An arginine on a β-strand sits at the centre of this site on the energy transducer TonB from Rhodospirillaceae, and the starting nanobody meets it with a salt bridge, hydrogen bonds and side-chain packing. All the structures here, and every effect on binding, come from a prediction model rather than from the bench.

Target sequence: MIRSCARPPYPEGARHRGETGTVILNLKIDASGRLVDRAVVVSSGHARLDTAALNGLARCRFAPATRNGVPEPGWVKLRYVWTLD

Starting nanobody: QVQLQESGGGLVQAGGSLRLSCAASGNISGKYDMGWYRQAPGKERELVASILGLTVTDYADSVKGRFTISRDNAKNTVYLQMNSLKPEDTAVYYCAAGEIRPGTFQIFSEGLVDYWGQGTQVTVSS

The two are predicted to dock like this:
């Protein structure tokens, strides 16, 4: 569960090249809500955008998954779509 | 508006299989994450399986290896194949759709579901 995330900055090189795409990440969140592992599952097609999304997780707060109201560790998939206005 | 209609529920013996279908009234291809939730009496509704966009699947630990979510975009339909069913799988199963929103980090979660089906009952007898 995402409590909050600031929007990561668009990498300048990717913006100038018109690079866009969808990145899907796999995150492991422990029972206290701490991000303890992360990986790219589906690349946006652009390494700069993938890296920026991974680094952007530092600007997020998470809540743990619960089972019958009890927090537990778990993996969750997270999507970020990079688009240019 | 998107309308979701589940089918394929019913009564089945433990160890058996069912296939749930979720037909959508609007084109959901590529614009929505899709998932199956379930709710047993007295319990919270829980995410069982999701398919993010077109291809990336995820499952609750309790159903991994037994359930498979899939999507047929030509038929505008999402499926849940349920094998090796157990009495604890007894619940109402709901199809859910959440709109993909660029520029935000999104988990497919109940708070982000835009459209729910009415639910289909699955009962697994011992």

Residues are numbered sequentially along each chain, not by an antibody scheme. The arginine is the target's R79, and the binder's CDR3 runs alongside its strand, while CDR2 covers the target's I24 and K77. Every mutation is in the binder, and each mutant is compared with the reference, the best design up to that point.

## R101I

With R101I, binding to the target holds about steady, per the model. This CDR3 arginine only grazes the target's R79, and isoleucine does the same. The position seems to contribute little, so the starting design remains the reference.

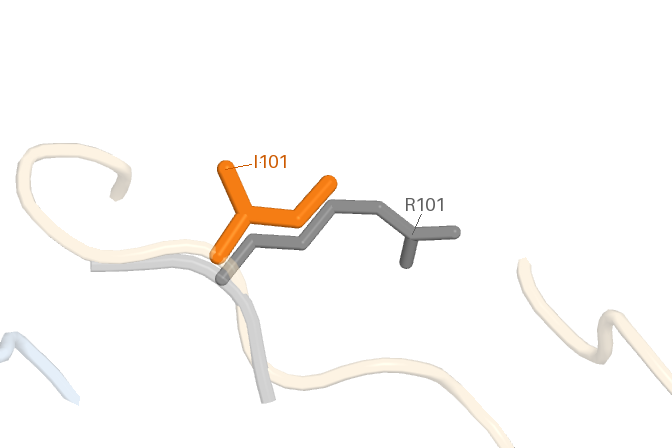
R101I, with the old side chain in gray and the new in orange; target residues, blue in these close-ups, are too distant to appear here. In every panel, a dashed line is a polar contact in that particular model; the text follows the consensus of the predictions, so the two can differ.

## F105R

Following F105R, the binder is predicted to bind far more weakly. The CDR3 phenylalanine fills a largely hydrophobic pocket between helix and sheet, lined by the target's C5, P8, A53, G56, L57, C60, L78 and Y80. Arginine gives up all that packing and makes only a backbone hydrogen bond with R79. Nearby, the binder's P102 loses the target's V81 and T83, and its Q106 loses a hydrogen bond to R79. Burying a charge in this pocket is probably too costly, and we keep phenylalanine.

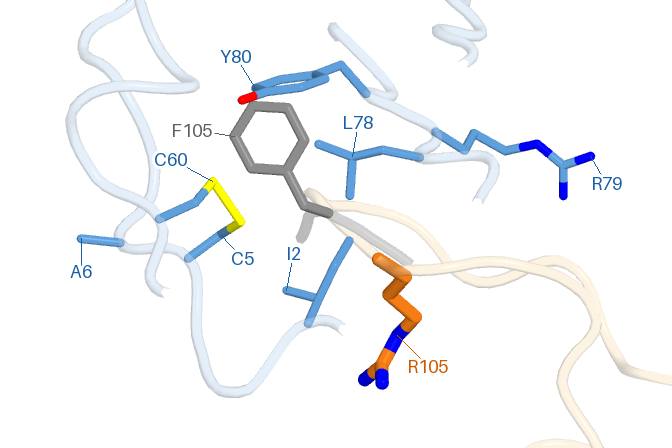
F105R, with target residues including C5, C60, L78, R79 and Y80.

## D58I

What D58I does to predicted binding is reduce it. In CDR2, D58 packs against the target's K77 and forms a salt bridge with it, whereas isoleucine merely brushes the target's I24 and V42. The binder's L52 and V56 also come off K77, although its I100 picks up the target's V81. The aspartate stays, and I suspect it holds the lysine where its neighbours can pack against it.

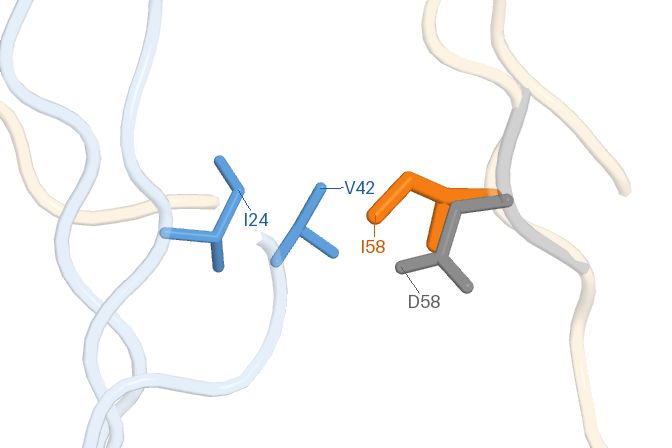
D58I near the target's I24 and V42, with the old binder superposed on the new pose.

## D33Y

Relative to the reference, D33Y weakens the modelled association. D33, in CDR1, forms the salt bridge with the target's R79. Tyrosine packs against that arginine but offers no countercharge, and the binder's L52 and V56 lose their packing on the target's K77. The ring is apparently a poor trade for the ion pair, and the mutation is dropped.

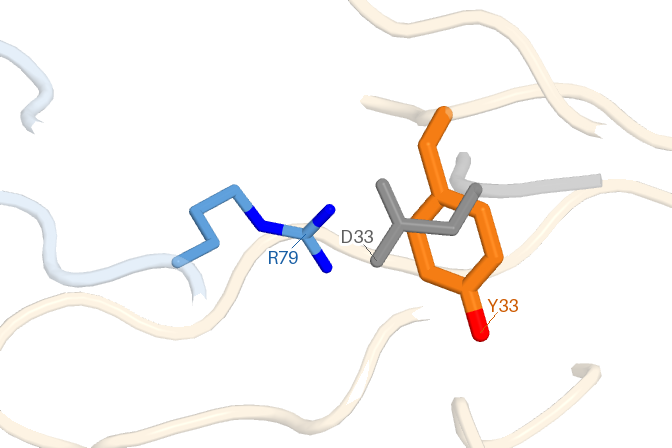
D33Y beside the target's R79.

## L112S

L112S improves predicted binding. Neither leucine nor serine makes a lasting contact with the target from this late CDR3 position, so the interface does not explain the gain. A small polar residue might suit the loop's conformation better, but that is conjecture. This mutant becomes the reference.

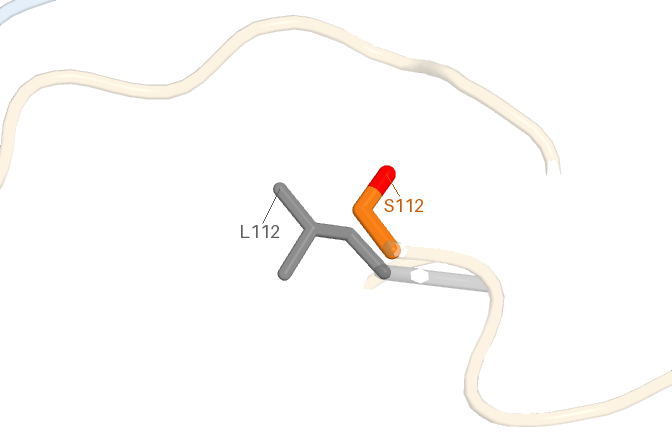
L112S, with no target residue near enough to be drawn.

## I107W

On trying I107W, we find binding essentially level in the model. The CDR3 isoleucine lies on a hydrophobic patch made of the target's M1, I2, V76 and L78. Tryptophan retains only I2 and L78, perhaps making up with its broad ring for the partners it loses. With nothing gained, the reference keeps isoleucine.

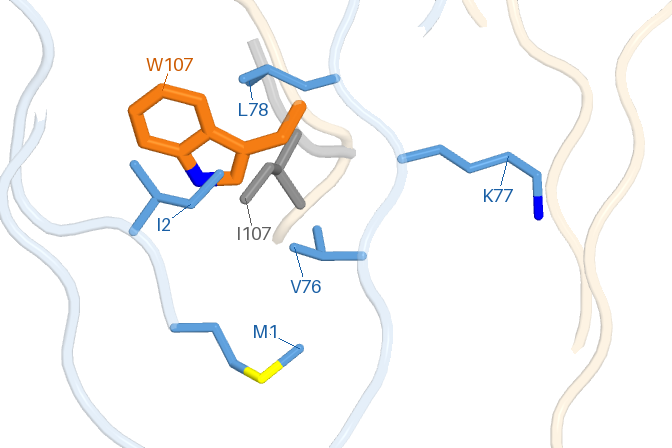
I107W with the target's M1, I2, V76, K77 and L78.

## D33E

Following D33E, the binder is expected to hold the target more weakly. Glutamate preserves the salt bridge to the target's R79 and adds packing against it. However, the binder's I100 loses R79 and its V56 loses the target's K77, while its D58 gains packing on that lysine. Charge alone is evidently not enough, and the extra methylene may disturb the arrangement around the arginine. Aspartate is retained.

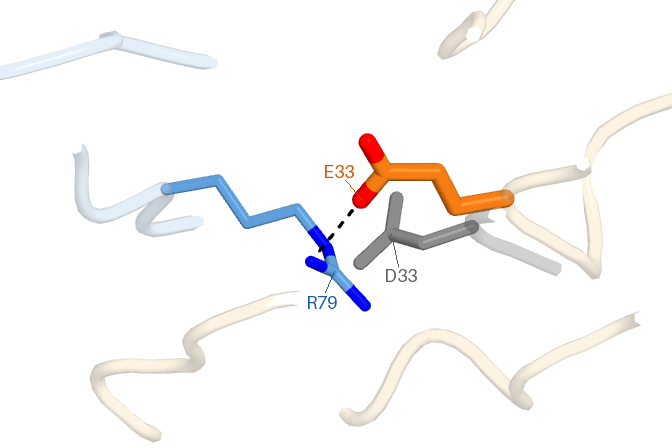
D33E beside the target's R79.

## F105Y

What F105Y does to computed binding is improve it. Tyrosine keeps all of phenylalanine's packing in the target's pocket, and its hydroxyl adds a hydrogen bond to the backbone of A53 in the helix. That likely accounts for the gain: unlike arginine, tyrosine fills the pocket with a ring and brings just one neutral polar group, which finds a partner. F105Y joins L112S in the reference.

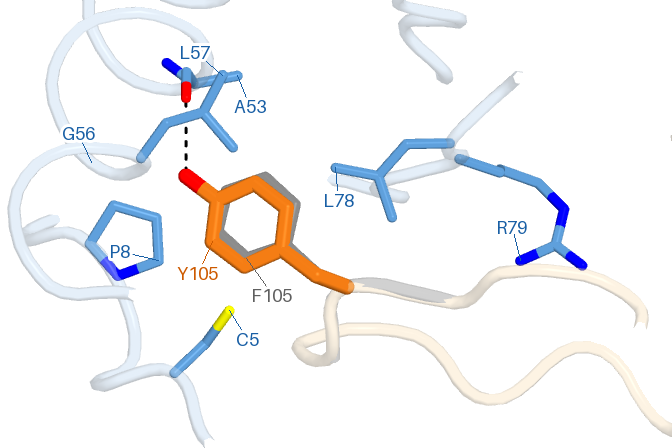
F105Y among target residues including C5, P8, A53, G56, L57 and L78.

## I107L

Compared with the reference, I107L weakens the predicted association. Leucine touches the same target residues as isoleucine, namely M1, I2, V76 and L78, so the contacts offer no explanation. The two isomers branch differently, and fine shape may matter on this patch. Isoleucine stays.

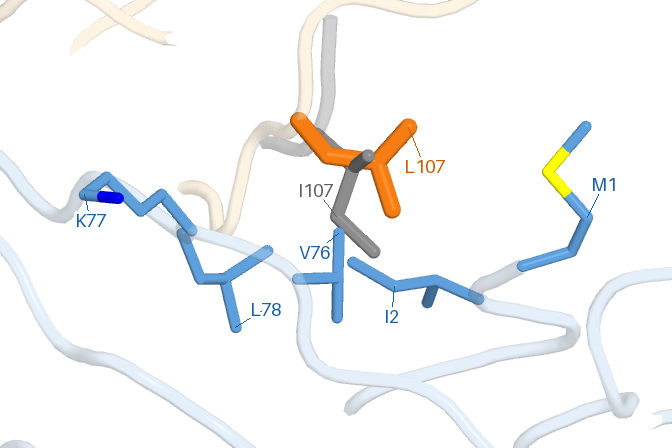
I107L with the target's M1, I2, V76, K77 and L78.

## G103V

G103V sharply weakens predicted binding. Through its backbone, this CDR3 glycine hydrogen bonds to the target's R7 and to the backbone of V81. Valine makes neither bond and hardly reaches V81. The binder's T104 takes over both bonds and packs on the target's Y80, but P102 loses the target's V81 and T83, and Y105 loses its P8. I read this as the loop slipping out of register, perhaps because a β-branched residue cannot adopt the required backbone conformation. The reference is unchanged.

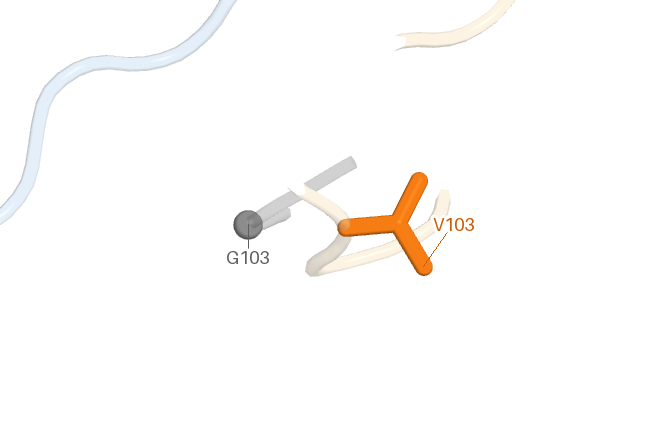
G103V, with the old binder superposed on the new pose and no target residue close enough to show.

## D33N

With D33N, binding drops steeply, per the model. Asparagine is nearly the same shape as aspartate, but the salt bridge to the target's R79 becomes a neutral hydrogen bond, with no other contact changing. That points to the charge itself. Taken with glutamate and tyrosine, it suggests the position needs both a carboxylate and a short reach, so D33 stays.

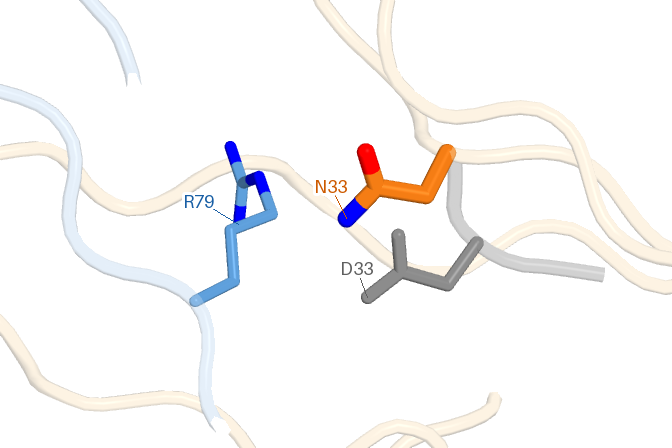
D33N beside the target's R79.

## I107F

Following I107F, the modelled binder binds more weakly. Phenylalanine still packs on the target's M1, I2, V76 and L78, so again the contacts do not reveal why. Bulk alone cannot be the reason, since the larger tryptophan is tolerated and the equally sized leucine is not. We keep isoleucine.

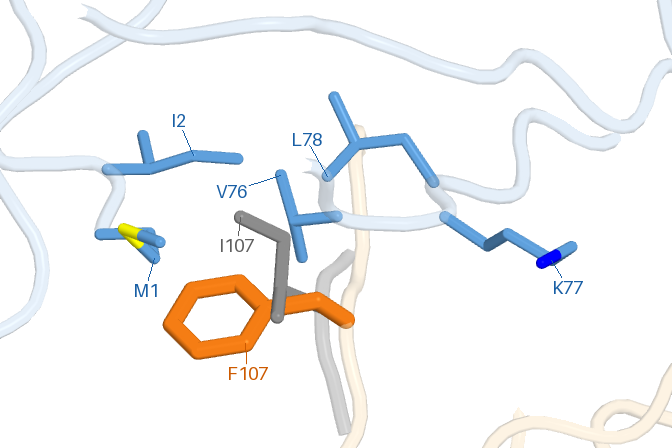
I107F with the target's M1, I2, V76, K77 and L78.

## I100R

The effect of I100R on predicted binding is a large reduction. In CDR3, I100 packs against the target's R79. The new arginine does too, but it brings a positive charge close to that of R79. Repulsion may contribute, though this mutant cannot separate it from the loss of isoleucine's shape. It is not carried forward.

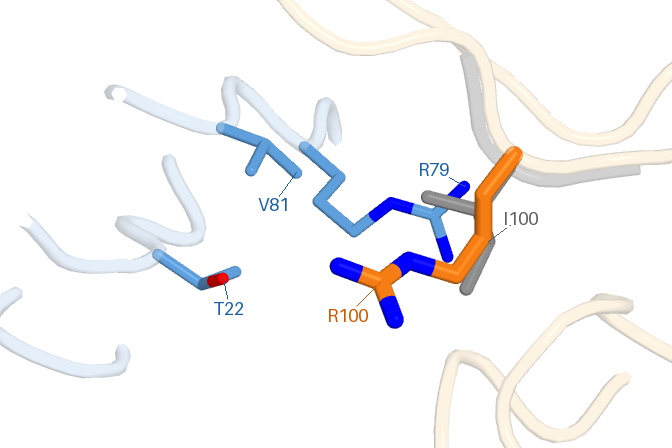
I100R with the target's T22, R79 and V81.

## P102L

Relative to the reference, P102L weakens the computed association. Proline and leucine both pack on the target's V81 and T83, so no lost contact accounts for it. Proline restricts the backbone, and may help set up this part of CDR3 for the hydrogen bonds made by G103 next door. It remains in place.

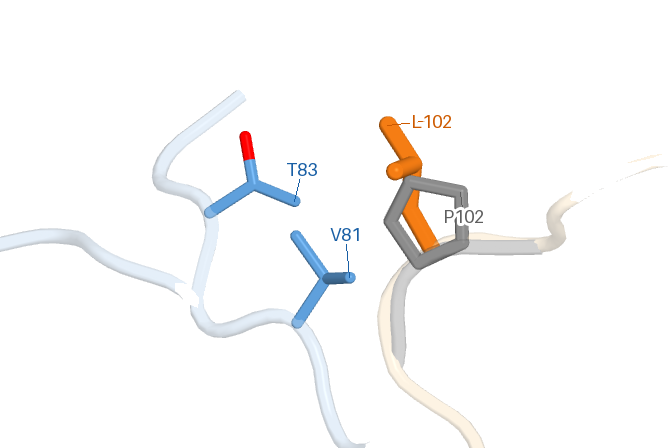
P102L against the target's V81 and T83.

## T104L

T104L greatly weakens predicted binding. The CDR3 threonine only skims the target's R79 and Y80, whereas leucine packs on C5, L78 and Y80, part of the pocket used by the binder's Y105. The whole pose shifts. Y105 gains hydrogen bonds to the target's R79, the binder's V56 moves from the target's I24 and K77 to V42, and P102 loses the target's V81. Leucine seems to compete for the pocket at the expense of the wider interface, so threonine stays.

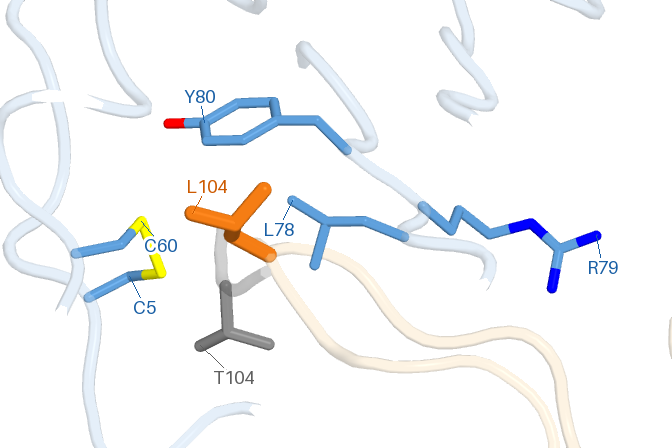
T104L with the target's C5, C60, L78, R79 and Y80.

## G103R

With G103R, binding holds roughly steady in the prediction. Unlike valine, arginine preserves glycine's backbone bonds to the target's R7 and V81. It also packs on the target's R7, Y80 and W82 and hydrogen bonds to Y80 and the backbone of P8, but its charge lies near the target's R7 and R15. The gains and the repulsion may cancel. There is evidently room for a side chain that is unbranched near the backbone, but the reference keeps glycine.

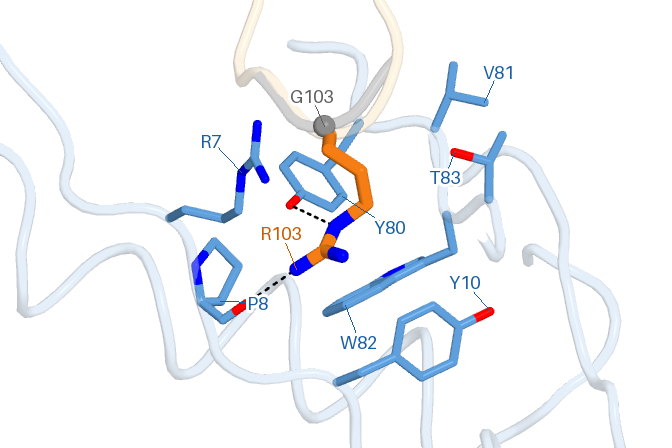
G103R among target residues including R7, P8, Y80, V81 and W82.

## G98I

Following G98I, the binder is predicted to bind more strongly. Neither residue makes a persistent target contact from the base of CDR3, and the only change at the interface is that the binder's L52 stops packing on the target's K77. The contacts therefore do not explain the gain, though replacing a flexible glycine could steady the loop. G98I enters the reference alongside L112S and F105Y.

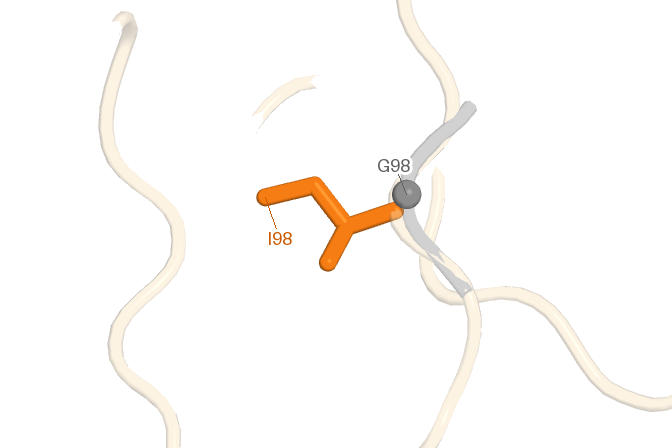
G98I, with no target residue within drawing range.

## I100L

What I100L does to modelled binding is cut it severely. Leucine keeps the packing on the target's R79 and adds V81, and the binder's L52 regains the target's K77, so the contacts give no hint of the loss. Since neutral leucine and charged arginine both fare much worse, isoleucine's β-branched shape may be what matters here. The reference stands.

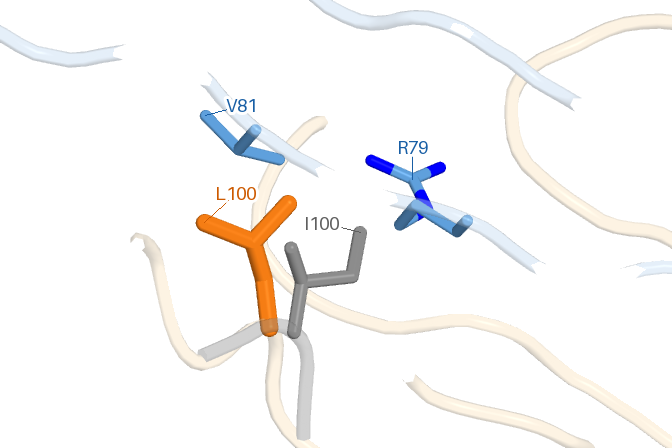
I100L against the target's R79 and V81.

## The resulting design

The best design carries G98I, F105Y and L112S. It is predicted to bind far better than the starting nanobody, and its interface is modelled with confidence.

Final sequence: QVQLQESGGGLVQAGGSLRLSCAASGNISGKYDMGWYRQAPGKERELVASILGLTVTDYADSVKGRFTISRDNAKNTVYLQMNSLKPEDTAVYYCAAIEIRPGTYQIFSEGSVDYWGQGTQVTVSS

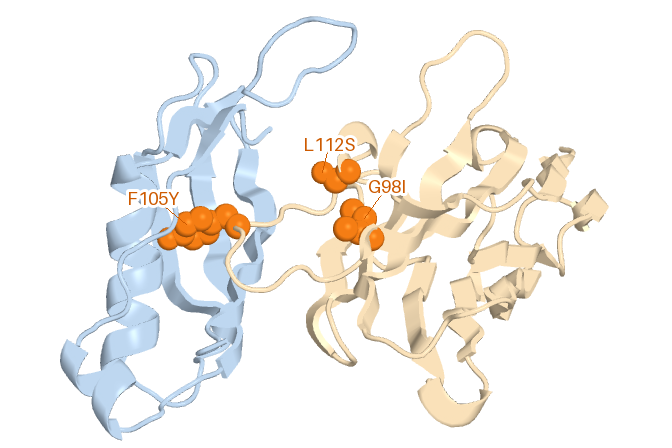
The final complex, with the target in pale blue, the binder in pale orange and the side chains at 98, 105 and 112 as orange spheres.

## What this target wants

The predictions favor an aromatic residue at binder position 105 to fill the pocket between helix and sheet, with tyrosine best, likely because it reaches the backbone of the target's A53. They favor aspartates at 33 and 58 opposite the target's R79 and K77, and isoleucine at 100 against R79. At 107, isoleucine suits the target's M1, I2, V76 and L78, and only tryptophan matches it among the residues tried.

The favored CDR3 also keeps its backbone bonded to the target's strand through 103 and 106, with proline at 102, glycine or arginine at 103, and threonine at 104. Away from the target, isoleucine at 98 and serine at 112 both help in the model, possibly by shaping the loop.

The predictions argue against arginine at 100 or 105, valine at 103, leucine at 104, and removing the charge at 33 or 58. They also warn against assuming that a conservative swap is safe: D33E, I100L and I107L each keep that residue's own contacts, yet all lower predicted binding.